Target, a DUF11 domain-containing protein from the Bacillus cereus group: MPITNRFSTTSNTIFIQINDADIVSLKTAAMASITIGNVLTYTTNLTNISNTDALTVVFTDNIPEGTTFIDGSILVNNVPQLNANPSTDIFVGMIAPNVTIPITFSVTGLALPANGRIQNQSTSRYTINDEEQTSPSNLTFTEVISANLVATKTTPIQYADLQTYYTLHNFHLK

Starting design, a 77-residue minibinder: SKEELKKEIEKILDQITELFEKVQEKHGIPAPIIINVGSKKGNQINGEAAQVLNEDEQDELVKLLKELKEAKEKLRA

A model of the two together, with the target as the first chain:
Amino acid sequence: MPITNRFSTTSNTIFIQINDADIVSLKTAAMASITIGNVLTYTTNLTNISNTDALTVVFTDNIPEGTTFIDGSILVNNVPQLNANPSTDIFVGMIAPNVTIPITFSVTGLALPANGRIQNQSTSRYTINDEEQTSPSNLTFTEVISANLVATKTTPIQYADLQTYYTLHNFHLK
Amino acid sequence: SKEELKKEIEKILDQITELFEKVQEKHGIPAPIIINVGSKKGNQINGEAAQVLNEDEQDELVKLLKELKEAKEKLRA
Repeated sequence: MPITNRFSTTSNTIFIQINDADIVSLKTAAMASITIGNVLTYTTNLTNISNTDALTVVFTDNIPEGTTFIDGSILVNNVPQLNANPSTDIFVGMIAPNVTIPITFSVTGLALPANGRIQNQSTSRYTINDEEQTSPSNLTFTEVISANLVATKTTPIQYADLQTYYTLHNFHLK
Repeated sequence: SKEELKKEIEKILDQITELFEKVQEKHGIPAPIIINVGSKKGNQINGEAAQVLNEDEQDELVKLLKELKEAKEKLRA
């Protein structure tokens, strides 16, 4: 059965693709929103869900637009990689069946990206059963909130919905 | 049997859908979810829905994905 589709039909549908991977890569960002100058920490958890060792696992995560990497912040399995940069290959090694290896690093928010959100995705490459595989993580998105926009928003008594306030003030940071 | 395996796969997909529905409800108005199951090697989860999973929810998803993988392998045998 190569493809199975399940549907829940309304507008704004969320699509999830599930394929055959031996390493599951799940990525989170510590904050749903940040202000410029704040630190954002990413965690990618790699789990080998096969019955075979994943060999020569290599992790890469290109630094997202609007941020700068914090030197020395990379942890692989909670071990610092002081001279590493996530935009180059970071060696993880072997991941045995049912083992999860966390990989974290931090960035500083510098500017609003062109599409209005800080977007990021990591990628892992490995050899398993003599085949090379690549497991991309899910995407993460983090909203950028300007200190100036926060200071200029108004709160009319009859409008308690925070989303409404932002819409009425026409954000222009994009 | 092959029919029992197909029912097992359907049950696992229902559990994955329920997990994401609960997570979406926790974080706002739920959106409908469509799950497409492919056979492409090395590409497991695509989409931003996973970015809000906490550790327990990630563990549950990983468990369900492992069960799905095993059931699919049995069906192909």

The site centred on the target strand running through Ile14, Ile16 and Ile18. The binder's strand paired with it, and the following loop reached target Asn19 and Asp20. Binder helix 1 covered the isoleucines, helix 2 met target Asn138, Thr140 and Phe141, and helix 3 stretched from target Leu26 to Asp20 and Asp22. All structures were modelled, so every effect on binding is a prediction, not a measurement.

## Q58H

Predicted affinity fell with Q58H, in helix 3. The binder's Gln58 had rested on target Leu26 and hydrogen-bonded to Asn45. Histidine touched both but lost the bond, perhaps because its rigid ring could not reach as the flexible amide did. Binder Gly42 also lost its backbone bond to target Asp20.

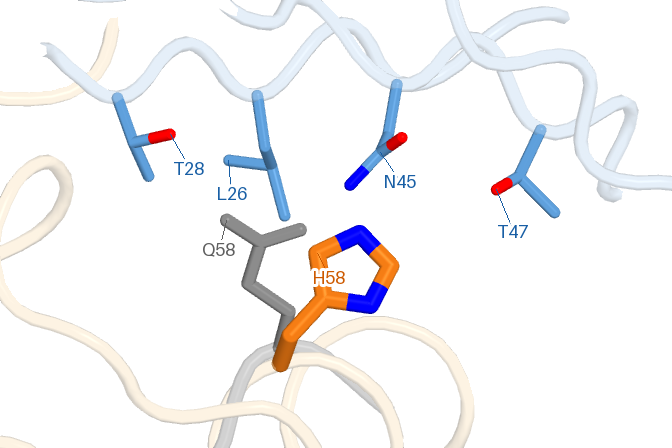
Q58H beside target Leu26, Thr28, Asn45 and Thr47, with the old side chain gray, the new one orange and the target's residues blue. Throughout, dashed lines are the polar contacts of just the one model drawn; some don't hold up in repeat predictions, and the text doesn't count them.

## L53Q

The loop mutation L53Q lowered predicted affinity. Leucine and glutamine both only grazed target Thr28, and binder Gln51 gained a contact with target Phe141, so the contacts did not account for the drop.

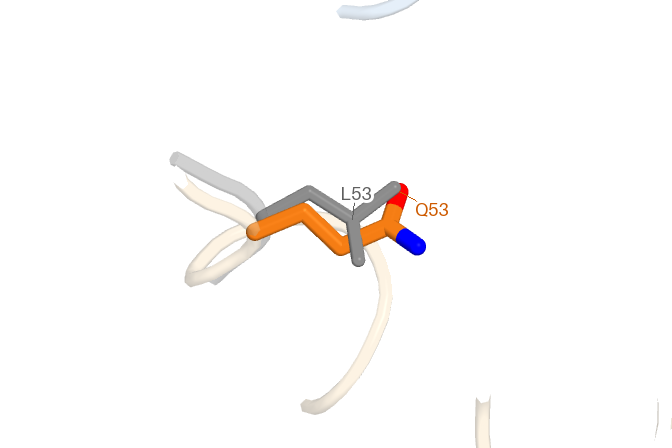
L53Q, with no target residue near enough to be drawn.

## K69H

With K69H, predicted affinity went down. Lys69, in binder helix 3, had formed a salt bridge with target Asp22 and lain against Ile49 and Ser50. Histidine kept Ile49 but offered Asp22 only a hydrogen bond, and the pose shifted. A shorter, mostly uncharged side chain probably suited this acidic spot less well.

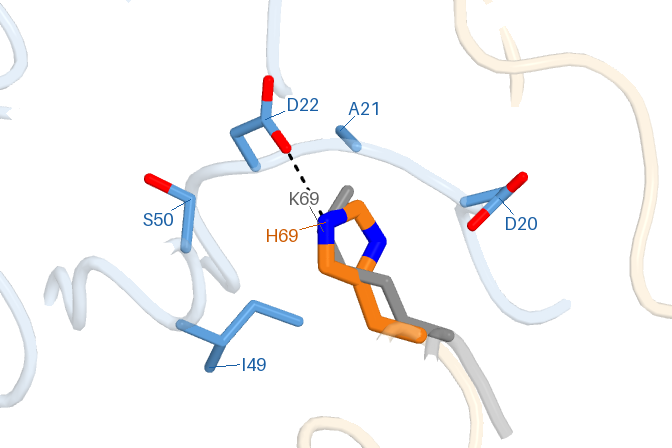
K69H near target Asp20, Asp22, Ile49 and Ser50.

## P32D and N36Q

Together, P32D and N36Q left predicted affinity about level. Both sat in the binder's strand. Asp32 kept proline's backbone bond to target Ile14 and added one to Asn12, consistent with its having the backbone NH that proline lacks. Gln36 paired with target Ile16 and Ile18 as asparagine had. The starting design remained the parent.

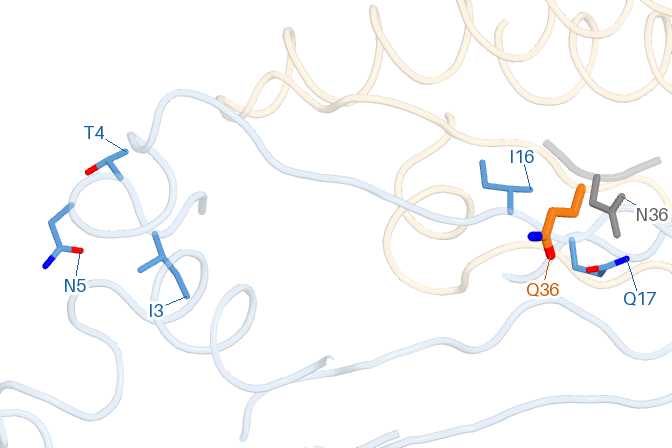
N36Q with target Ile16 and Gln17 and nearby Ile3, Thr4 and Asn5.

## G38R and S39I

Predicted affinity dropped in the mutant combining G38R and S39I, in the loop after the strand. Binder Gly38 had made a backbone bond to target Ile18, whereas arginine merely brushed Gln17, Ile18 and Asn19. Position 39 had little contact either way. The turn may have needed glycine's flexibility, though the mutations were not tested separately.

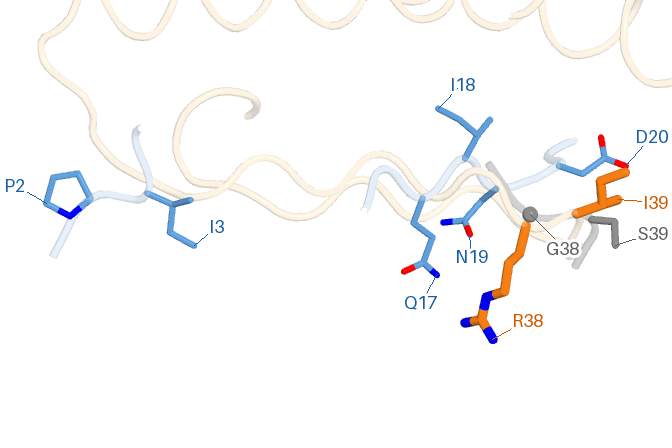
G38R and S39I near target Gln17, Ile18, Asn19 and Asp20.

## P32D and I34R

Pairing P32D with I34R raised predicted affinity. Binder Asp32 again extended the strand pairing to target Asn12. Arg34 kept isoleucine's backbone bonds to target Ile14 and Ile16 and still lay on Thr13 and Phe15, as its long aliphatic stem would allow. Binder Ile33 also gained contact with target Ile14. Neither mutation was tried alone, so the credit belonged to the pair, and this mutant became the parent.

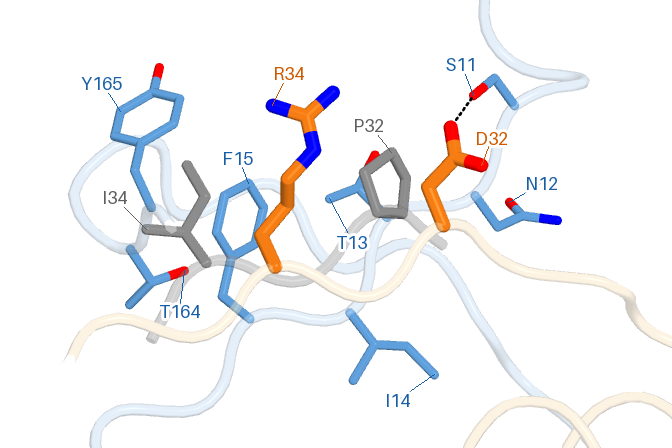
P32D and I34R along target Ser11, Asn12, Thr13, Ile14 and Phe15.

## L61R

L61R, in helix 3, sent predicted affinity sharply down. Arginine still touched target Leu26, as the binder's leucine had, while binder Ile33 lost contact with target Ile14. The likely cost was replacing a well-fitted hydrophobic side chain with a long, charged one against a nonpolar surface.

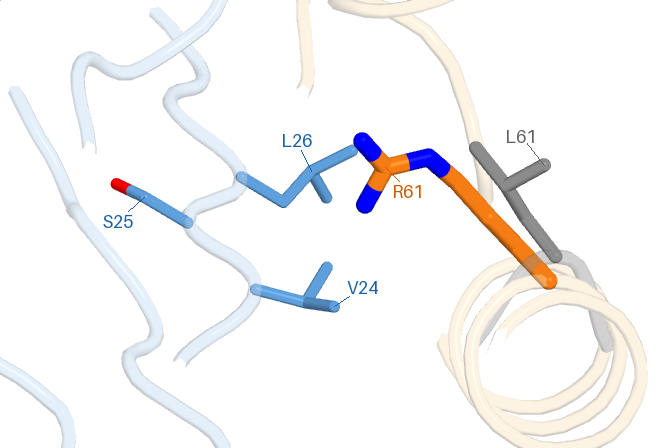
L61R facing target Val24, Ser25 and Leu26.

## A31N and K41R

The mutant carrying A31N and K41R had lower predicted affinity. At the start of the binder's strand, Asn31 met target Asn12 and Ile14 just as alanine had. In the loop, Lys41 had formed a salt bridge with target Glu131, but arginine only skimmed Asn19 and Asp20. Losing that bridge may have mattered, as may placing a polar group beside an isoleucine.

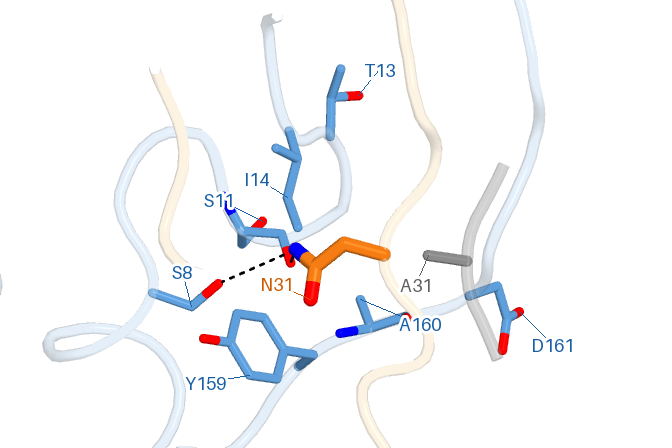
A31N near target Ser11, Thr13 and Ile14.

## Q24A and K72R

Predicted affinity hardly moved with Q24A and K72R. In helix 1, alanine gave up most of glutamine's contact with target Ile14. In helix 3, arginine lost lysine's salt bridge to target Asp20, but binder Lys69 picked one up with the same aspartate, possibly compensating. The parent was kept.

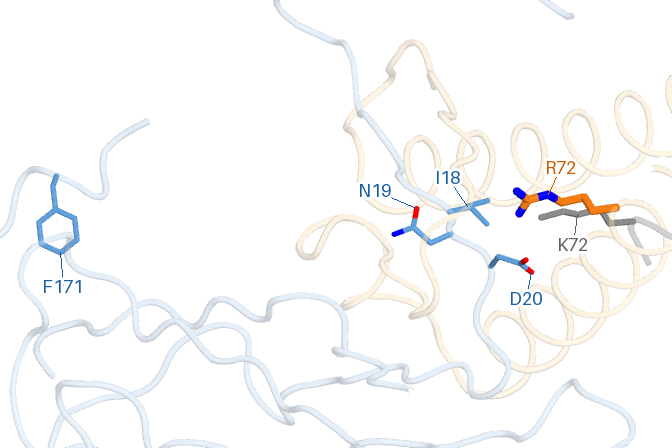
K72R near target Ile18, Asn19 and Asp20.

## G42H

Predicted affinity rose with the loop mutation G42H. The parent's Gly42 had been only loosely in touch with the target. Histidine packed against target Pro136 and made a backbone hydrogen bond to Asn19, as binder Gly38 and Ser39 now did too. A ring resting on proline plausibly steadied the whole loop. This mutant was carried forward as the parent.

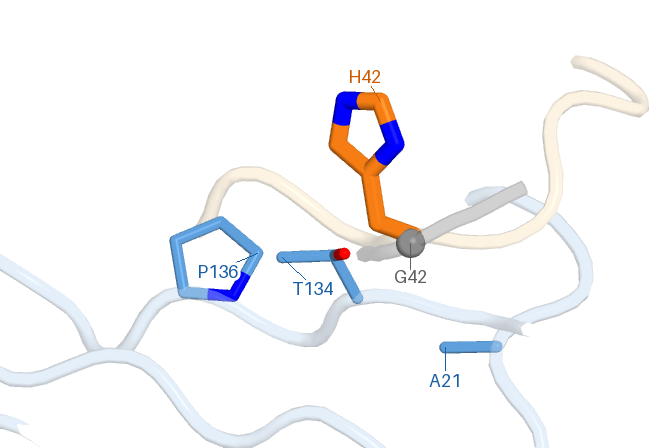
G42H with target Ala21, Thr134 and Pro136.

## L68I and R76S

A steep fall in predicted affinity followed L68I and R76S, both in helix 3. Ile68 made closer contact with target Ile18 than leucine had, but binder Ile16 and Asn43 stopped packing there. Ser76 had no stable target contact, so arginine's salt bridge to Asp20 was gone. The lost charge pair was a likely cause, though a β-branched residue could also have strained the helix.

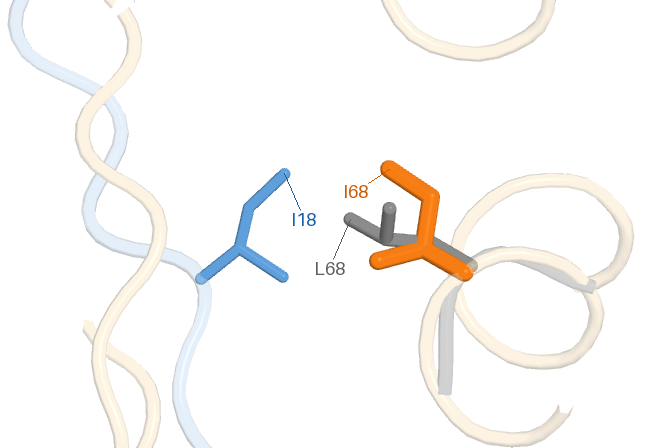
L68I beside target Ile18, with the old binder overlaid on the new pose.

## K40G and L53M

K40G with L53M reduced predicted affinity. In the binder's loop, Gly40 kept backbone bonding to target Asp20 but had no side chain to lay against Asn19 as lysine had. Binder Ser39 also lost its bond to that asparagine. Met53, like leucine, scarcely reached target Thr28. The loop may have loosened, but position 53 had already proved sensitive despite its slight contact.

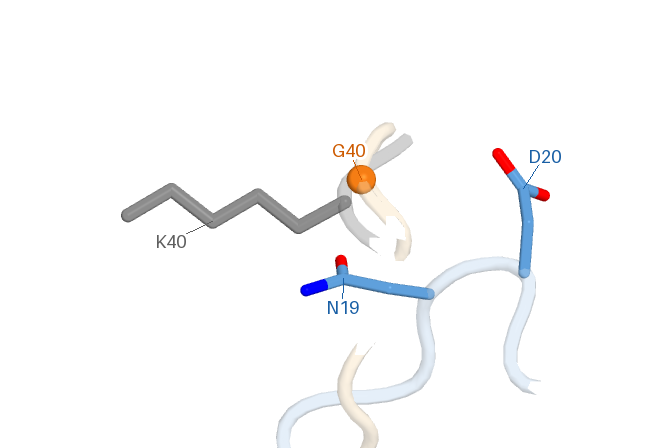
K40G next to target Asn19 and Asp20.

## N36Q and S39T

Predicted affinity declined when N36Q was combined with S39T. In this parent, Asn36 both packed against and hydrogen-bonded to target Gln17, and the longer glutamine kept only the backbone pairing. Binder Thr39 retained serine's bond to target Asn19. The earlier N36Q mutant had had no such Gln17 contacts to lose, which might explain the different outcomes, although the partner mutation differed too.

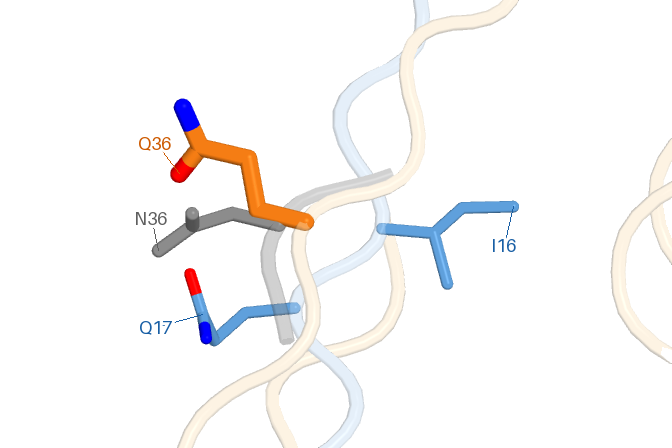
N36Q beside target Ile16 and Gln17.

## K40N and A50S

The K40N and A50S mutant lost predicted affinity. Binder Asn40 kept lysine's contacts with target Asn19 and Asp20, and serine in helix 2 met target Asn138 as alanine had. The losses lay nearby in the loop: binder Ser39, His42 and Asn43 let go of target Asn19, Pro136 and Ile18, respectively. Lys40 may have helped to organize this loop, though A50S could have contributed.

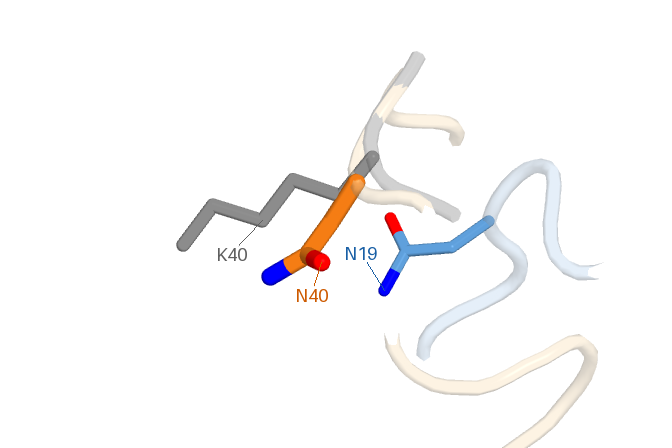
K40N against target Asn19.

## S39T and L61V

With S39T and L61V, predicted affinity fell a long way. Binder Thr39 this time lost the backbone bond to target Asn19. Val61 still touched target Leu26, but binder Ile16 and Asn43 came away from target Ile18. Valine is shorter than leucine and less suited to a helix. Together with L61R, this suggested that position 61 needed leucine's shape as well as its hydrophobicity, although S39T was not ruled out.

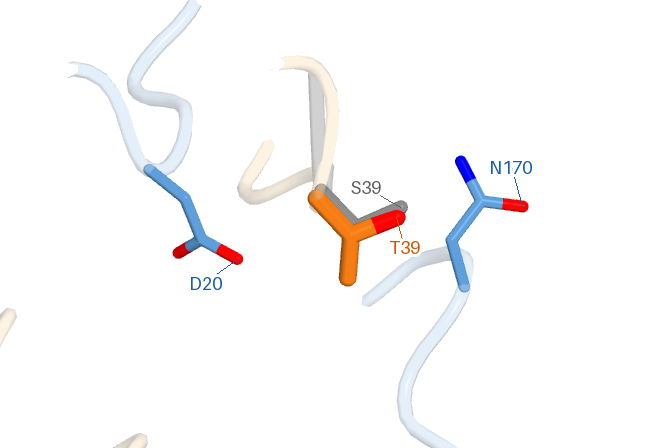
S39T near target Asp20 and Asn170, with the old binder overlaid on the new pose.

## Q44N

Q44N made little difference to predicted affinity. The shorter loop residue kept its backbone bond to target Gln17 but no longer packed against it, and binder Asn36 lost its Gln17 contacts too. A new backbone bond from binder Lys41 to target Ala21 may have offset this. Evidently the Asn36 contacts were not always needed. The parent stayed unchanged.

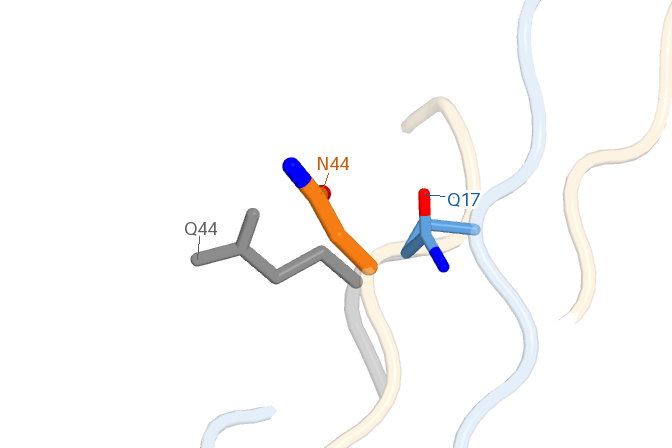
Q44N next to target Gln17.

## V37I and Q58M

Combining V37I and Q58M brought predicted affinity down. At the end of the binder's strand, isoleucine touched the target as lightly as valine had, while neighbouring Asn36 lost its hold on target Gln17. Met58 stayed on target Leu26 but made no hydrogen bond to Asn45. Q58H had lost the same bond, pointing to a role for glutamine's amide, though V37I may have shared in the fall.

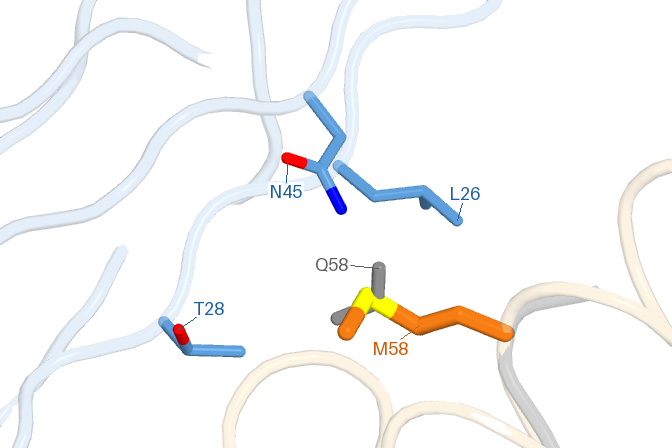
Q58M near target Leu26, Thr28 and Asn45.

## I16T

Predicted affinity decreased with I16T, in helix 1. The binder's Ile16 had packed against target Ile18, which the smaller, more polar threonine hardly reached. Binder Ser39 and Asn43 also lost their bonds to target Asn19. Thinner hydrophobic cover over the target strand probably unsettled the adjacent loop.

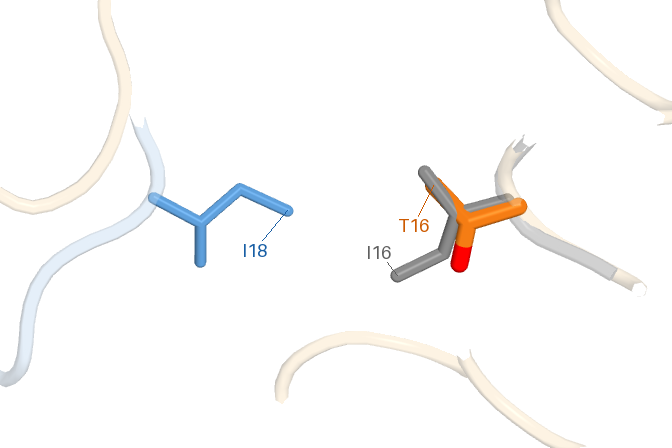
I16T near target Ile18, with the old binder overlaid on the new pose.

## The final design and what the target favors

The best design carried P32D, I34R and G42H, with a confidently modelled interface and higher predicted affinity than the start: SKEELKKEIEKILDQITELFEKVQEKHGIPADIRINVGSKKHNQINGEAAQVLNEDEQDELVKLLKELKEAKEKLRA

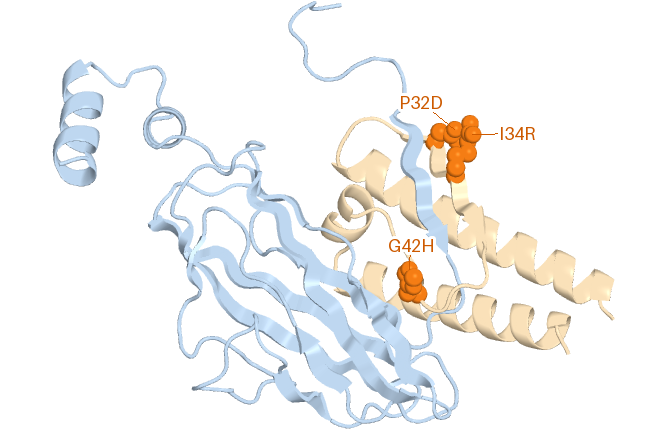
The final complex, with the target pale blue, the binder pale orange and the side chains that differ from the start as orange spheres.

The predictions favored a binder strand paired with the target from Asn12 to Ile18, with Asp32 and Arg34 helping as a pair. Around it they favored hydrophobic cover: binder Ile16 on target Ile18 and binder Leu61 on target Leu26. Binder Phe20 and Leu65 added to that cover but were never varied. In the loop, histidine at 42 suited target Pro136, and the best models kept Gly38, Ser39 and Lys40 along target Asn19 and Asp20. Helix 3 did best with glutamine at 58 for target Asn45, and long, positive side chains at 69 and 76 for target Asp22 and Asp20.

The models argued most strongly against replacing binder Leu61 and against combining L68I with R76S. They also disfavored a small polar residue at 16, histidine at 58 or 69, and changing Leu53 despite its slight target contact. Q44N, and Q24A together with K72R, were tolerated without predicted gain.